Side-chain swaps in a nanobody against Helicase BlpT

Target, Helicase BlpT (possibly a single domain): MEVKRKVISMEERDVIQEARTTITLLQTAFSKGFTSSPDALRFEENLDWILRVLSKAKRIDNRLLIELEKFYQTASLLIGLGGLALNEEAFQAWRAYDHWHYEVVKPQLQVYGPTVVL

Starting nanobody (VHH): DVQLVESGGGLVQPGGSLRLSCAASGFTISDAITGWFRQAPGKEREFIGAILPGGGETWYAYSEKGRFTISRDNSKNTLYLQMNSLRPEDTAVYYCAALYRDPVTGEVRRYWGQGTLVTVSS

Co-folded model of the target and the binder:
């Protein structure tokens, strides 16, 4: 197996760092418009938790993928159904993560086993 | 054509129980985040809880007091809300909702039912 070029070398992508970067941008943007509503506090705790998980992760494995999926489903619930208000910057950061999660995490969960582990 | 249809609302006495149903069509309910909301007269719409895709972990609003239980029957493509120990302040129009990613377009959309009225009164 070979790296095809410098940009394509991201086939061996540091998925952990990509997740950390994207979620940190979301956290930073969210903090600018933060309120103390129960849903906002819950979302903040969720962000803190997943970033802590990512900081300790050594490799992409089934355990990490499950934690990312739990974060994704919970955030989707709060933002999409719970009515958590996001300013424009935070909303764009969320859309970027949603896209990344769908392209990177979802396909690997299908390979590594059932999501029902959650 | 995604559609959500609530049923099971009606008049019930304080202390009574009621089960609401939300029949989904146009998508597989276990592939979506689905949940319940209510809107009492003169109040803002209030989130009650939701059930996650796949394994069906449930999430309830922080203010929820444990009287309501959300469940899903995948074989009937239907979401349920079991309400116990009902009180007059539970009088509201109850809505189900879904957050679903269209597999063709990739777009995530929120869908609402039309609502079912629950009246808790002597």

The site was mostly helical, with a nonpolar patch around target L77, G80 and L81 bordered by the target's polar R42, Q73 and D98. All three CDR loops and some framework residues of the nanobody touched it. Numbering is sequential along each chain, not by an antibody scheme, and residues are the nanobody's unless marked as the target's. All structures and outcomes here were computed, and none was measured.

The first step was V108F in CDR3, where valine only grazed target D98. The swap was predicted to impair binding. No reliable pose emerged, leaving the cause unclear.

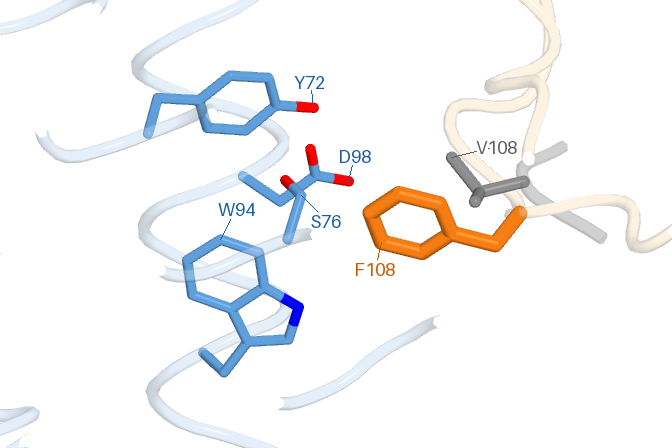
V108F near target S76, W94 and D98, with the old side chain gray, the new one orange and the target's residues blue. These views use one predicted model apiece and draw its polar contacts as dashes; the discussion ignores those that don't recur across predictions.

Step 2 tried P53I+G55P+E57F+V108F. In CDR2, P53 lay against target Q73, while G55 and E57 brushed target V116 and L118; V108 grazed target D98. The predicted effect was positive, and this became the best design so far. In a shifted pose, I53 added a backbone hydrogen bond to target Q73, P55 and F57 met target L118, F57 also met target K70, and F108 reached target S76. Framework Y62 gained a hydrogen bond to target E45. More nonpolar contact may have helped, but no single swap can be credited.

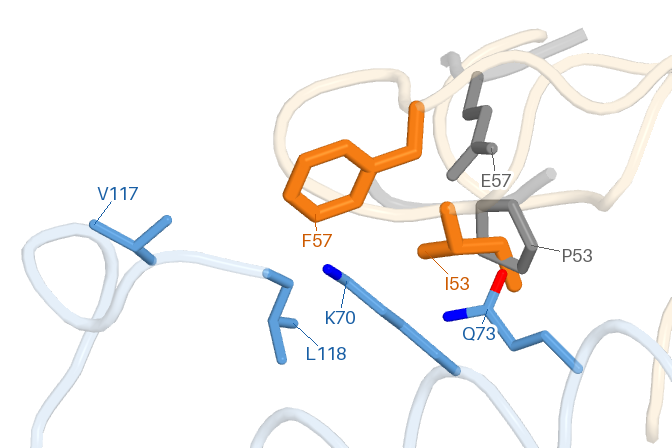
P53I and E57F beside target K70, Q73 and L118.

Step 3 applied L52G+I53P+F57R+F108W to that design. L52 and I53 had touched target Q73, F57 target K70 and L118, and F108 target S76. The variant ranked far lower and could not be placed reliably. Proline may have distorted CDR2, or arginine may have been repelled by target K70.

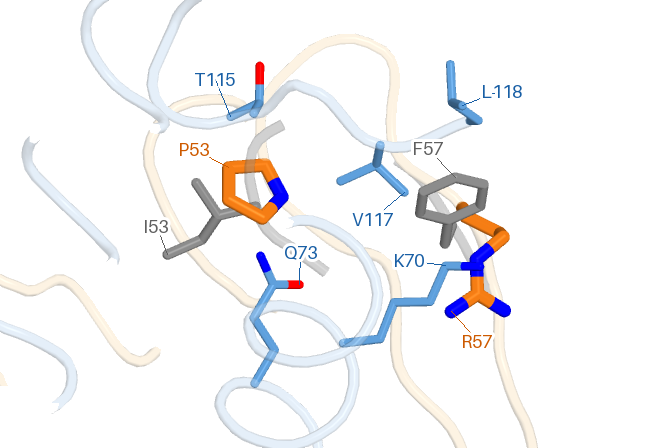
F57R and I53P with target K70, Q73 and L118.

In step 4, L52E+P55S+W59N+F108V replaced residues resting on target Q73 (position 52), target L118 (55), target R42, T74 and L78 (59), and target S76 (108). The set was predicted to be tolerated, but was not kept. E52 touched target K70, while the other three had no stable partner. The pose shifted, and new contacts from framework F47 to target D39, R42 and T74 may have offset the losses.

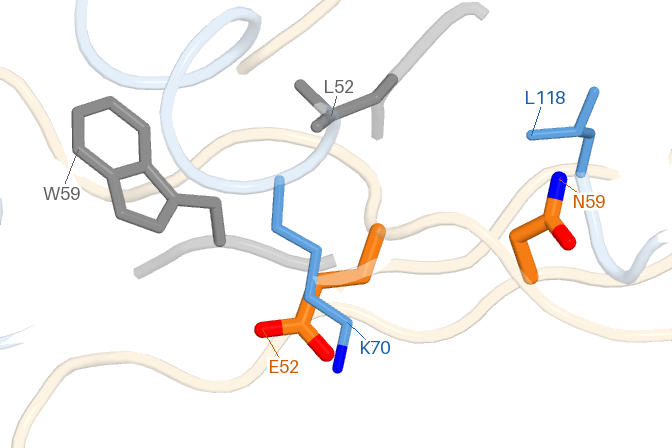
W59N and L52E near target K70 and L118, with the old binder overlaid on the new pose.

Step 5 was I33T+P55L+A98H+R101L. I33 in CDR1 had rested on target Q73 and L77, P55 on target L118, and A98 lightly on target L81. R101 in CDR3 had a salt bridge to target D98, a hydrogen bond to target Y72 and contact with target Y102. The combination was predicted to be very damaging. It gave no trustworthy pose, though losing arginine's polar bonds plausibly contributed.

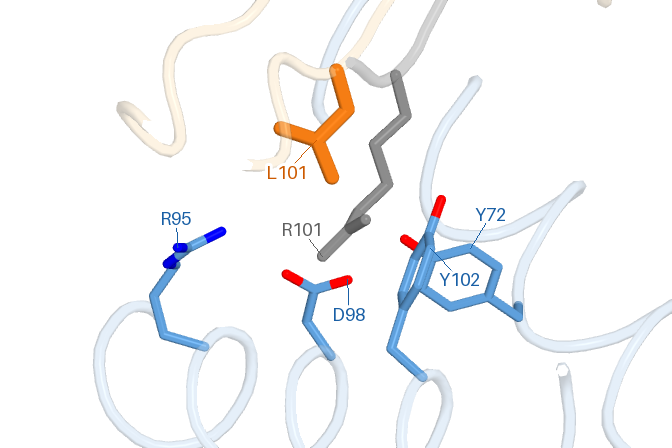
R101L among target Y72, D98 and Y102.

Step 6, R110K, changed a CDR3 arginine that hydrogen-bonded to the backbone of target G80 and lay against target G80 and L81. Predicted binding was about the same, and arginine stayed. Lysine preserved the bond and the contact with target L81, suggesting that either long hydrogen-bond donor can serve.

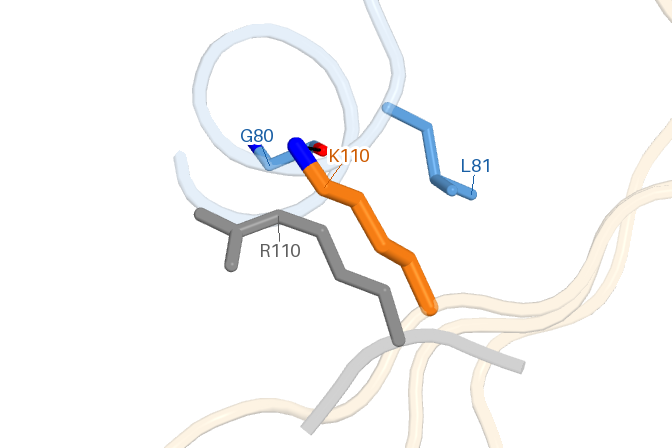
R110K beside target G80 and L81.

Step 7 combined I53V+G56P+T105S+R110K. I53 and R110 had bonded to target Q73 and G80 respectively, while G56 and T105 had no lasting contacts. These swaps were predicted to be harmless, but were not carried forward. Both hydrogen bonds survived, probably because one used the nanobody's backbone and lysine could supply the other.

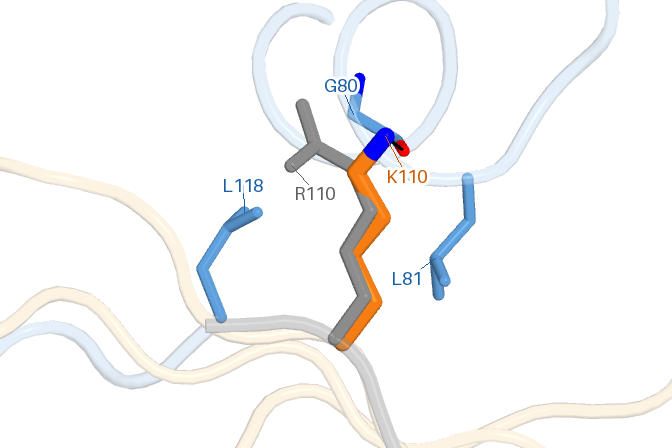
R110K with target G80, L81 and L118.

Step 8 tested R101L alone, at the arginine that engaged target Y72, D98 and Y102. The predicted effect was negative. Leucine only brushed target Y72, the pose moved, and Y62 lost target R42 and E45. A nonpolar side chain cannot replace a salt bridge, which likely mattered.

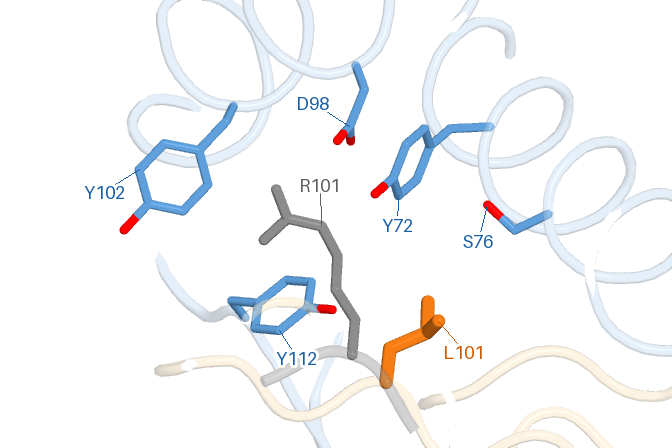
R101L near target Y72, D98 and Y102.

L52K, in step 9, replaced the leucine lying on target Q73. It was predicted to be harmful. Lysine kept that contact, but the pose shifted and Y60 and Y62 lost their hydrogen bonds to target R42 and E45. Accommodating a long, charged chain may have disturbed these framework contacts.

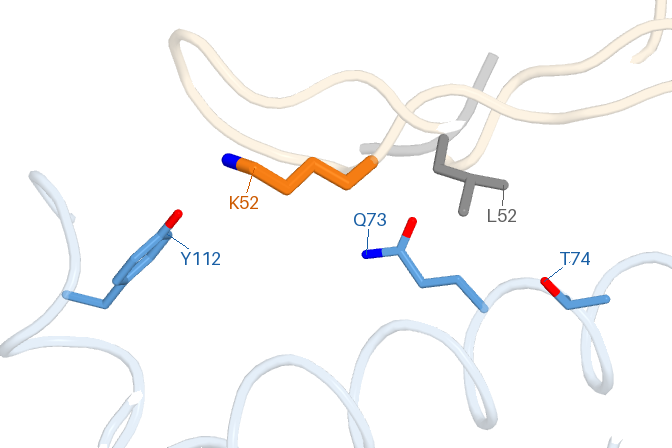
L52K beside target Q73 and T74.

Step 10, I33V, trimmed one carbon from the side chain on target Q73 and L77. The design ranked lower. Valine touched the same residues, so the contacts do not explain this, although it may have filled the space less well.

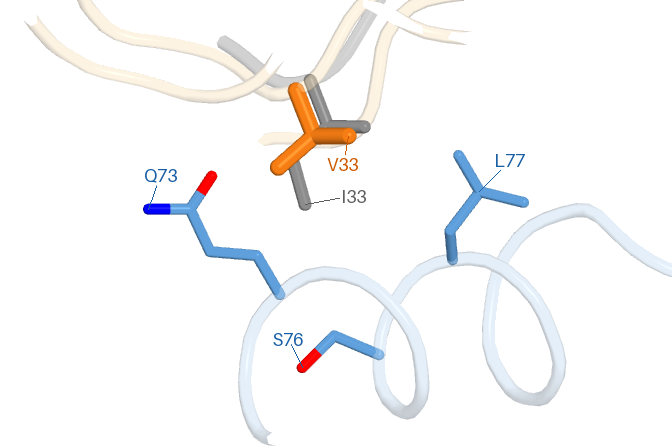
I33V with target Q73, S76 and L77.

Step 11 made I33V+L52E+F57M+R101E. The old residues had together covered target K70, Y72, Q73, L77, D98, Y102 and L118. The variant ranked about level and was set aside. It took a different pose, with V33 on target L81 and the other three lacking stable contacts, so it says little about these swaps in the earlier pose.

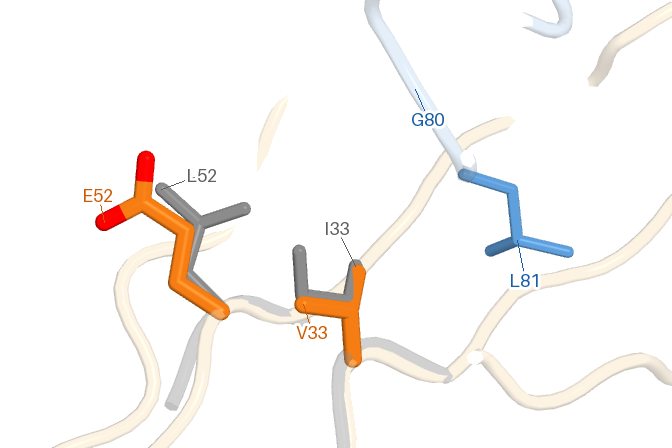
I33V and L52E with target G80 and L81, the old binder overlaid on the new pose.

In step 12, I53G+P55G+F57E+F108V changed the residues touching target K70, Q73, S76 and L118. This was predicted to impair binding. E57 formed a salt bridge with target K70, but the other three made little or no contact in the shifted pose. The charge pair apparently did not repay the lost packing, and the glycines may have loosened CDR2.

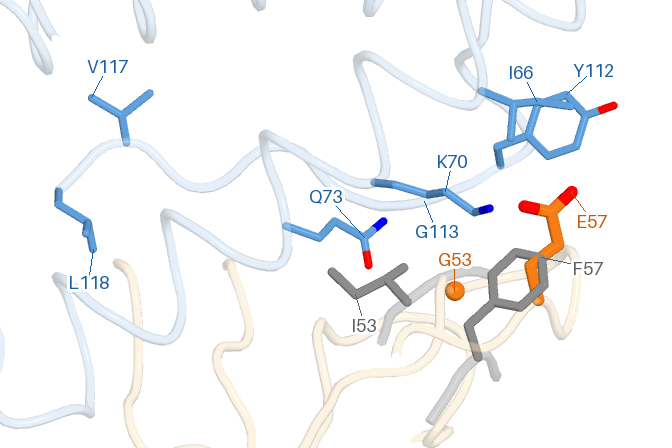
I53G and F57E near target K70, Q73 and L118.

Step 13 was W59E, at the CDR2 tryptophan lying against target R42, T74 and L78. The predicted effect was neutral, and tryptophan stayed. Glutamate found no stable partner, but the pose shifted, bringing E46 to target P38 and F47 to target D39 and L78. As in step 4, the framework may have compensated.

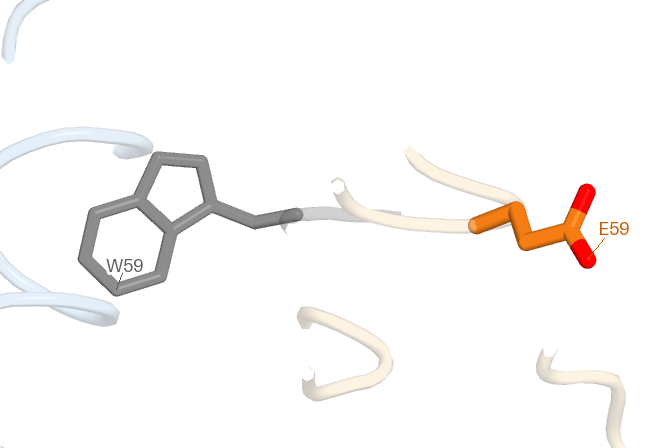
W59E with the old binder overlaid on the new pose and no target residue near enough to draw.

Step 14, R101D, reversed the charge of the residue contacting target Y72, D98 and Y102. It was predicted to be damaging. Aspartate merely grazed target Y102. It was probably too short to replace arginine's bonds, and its charge is ill suited to target D98.

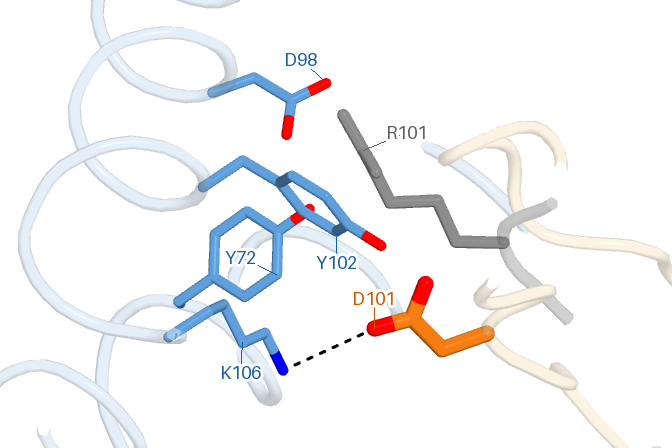
R101D among target Y72, D98 and Y102.

Step 15 tried L52G alone, removing the side chain that rested on target Q73. The swap was predicted to improve binding greatly, and the variant became the best design so far. Glycine itself hardly touched the target, but F57 gained target E69 and Q73, and A50 regained target L77. W59 lost target R42 and L78, and W112 lost target L81. Removing bulk probably let the neighbouring residues settle against the helix. The same swap had been part of step 3, where the accompanying swaps evidently cancelled its benefit.

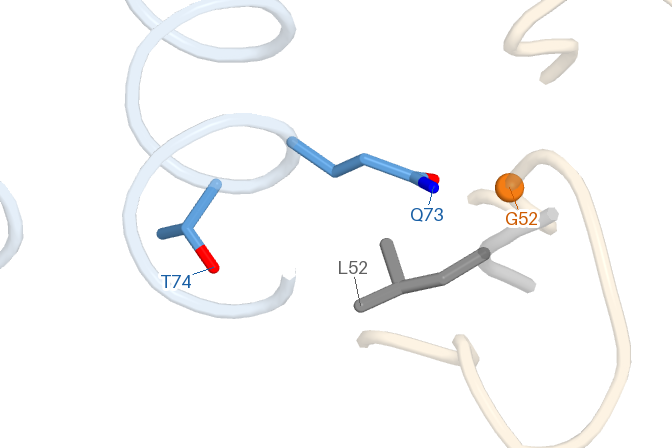
L52G beside target Q73 and T74.

On this new background, step 16 made F57E, replacing the ring that lay across target E69, K70 and Q73. The predicted effect was strongly negative. Glutamate kept only target K70, with which it formed a salt bridge. Broad packing seems to be worth more than an exposed charge pair here, and target E69 may also have repelled the acid.

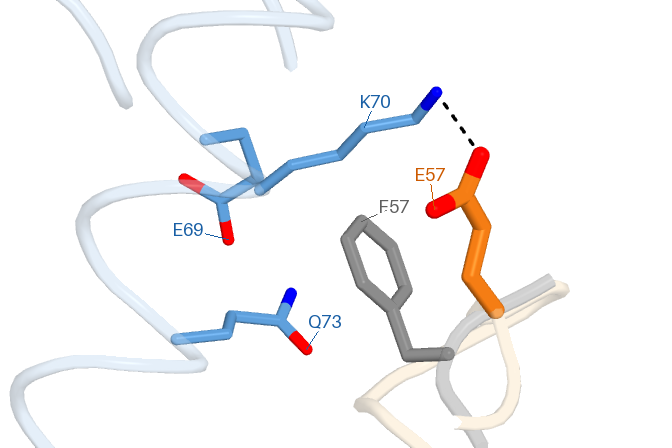
F57E with target E69, K70 and Q73.

Step 17 was A50F+I53L+A98V+L99W. A50 had touched target L77, I53 had bonded to target Q73, A98 had brushed target L81, and L99 had covered target S76, G80 and L81. The variant ranked far lower. No dependable pose was found; the three enlarged side chains may have crowded a close-fitting patch.

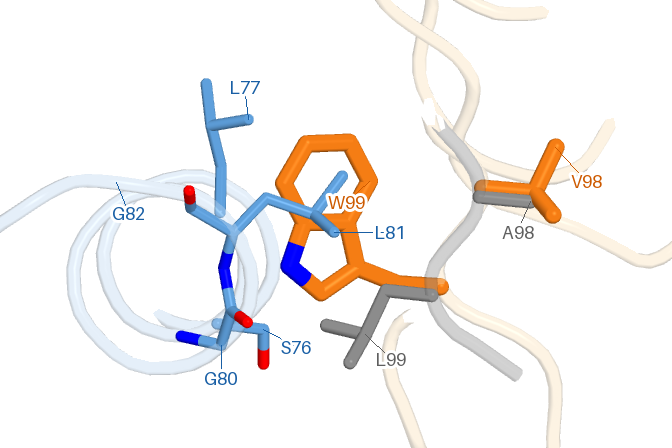
L99W and A98V near target L77, G80 and L81, with the variant overlaid on the earlier pose.

Step 18, F57N, put a small amide in place of the ring on target E69, K70 and Q73. It was predicted to be harmful. Asparagine hydrogen-bonded to target Q73 and touched target L118, which apparently did not make up for the ring's wider surface.

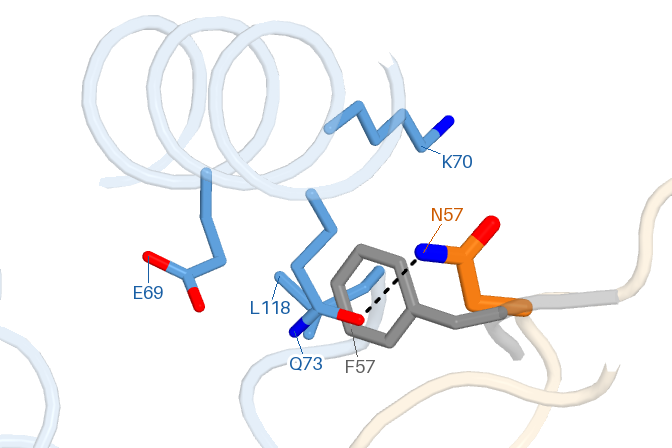
F57N near target E69, K70, Q73 and L118.

The best design overall came from step 15, carried L52G+P53I+G55P+E57F+V108F and ranked far higher than the start: DVQLVESGGGLVQPGGSLRLSCAASGFTISDAITGWFRQAPGKEREFIGAIGIGPGFTWYAYSEKGRFTISRDNSKNTLYLQMNSLRPEDTAVYYCAALYRDPVTGEFRRYWGQGTLVTVSS

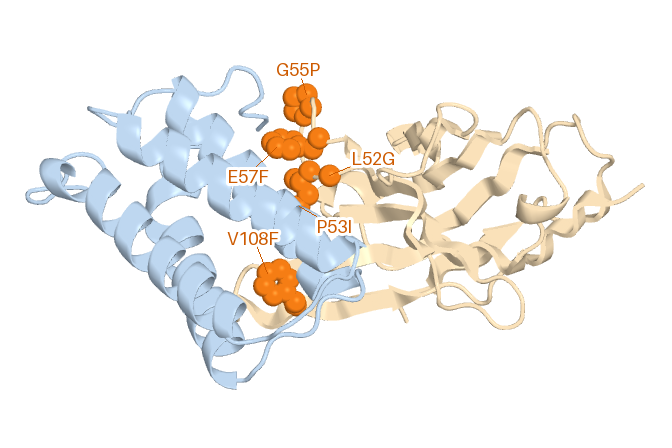
The whole final complex, with the target pale blue, the binder pale orange and side chains changed from the start as orange spheres.

For this target, the predictions favor close nonpolar cover of target L77 and L81, supplied by I33, F37, F47, A50, A97 and L99, with isoleucine preferred to valine at 33. In CDR2 they favor glycine at 52 together with an aromatic ring at 57 lying across target E69, K70 and Q73, beside the backbone bond from I53 to target Q73. Position 101 does best with arginine reaching target D98, while 110 accepts arginine or lysine. I53, P55 and F108 arrived together, so their separate worth in this design is unknown, and W59 was replaceable before L52G was introduced.

In this pose, the predictions argue against lysine at 52, glutamate or asparagine at 57, and leucine or aspartate at 101. Less certainly, they also disfavor enlarging positions 50, 98 and 99 together.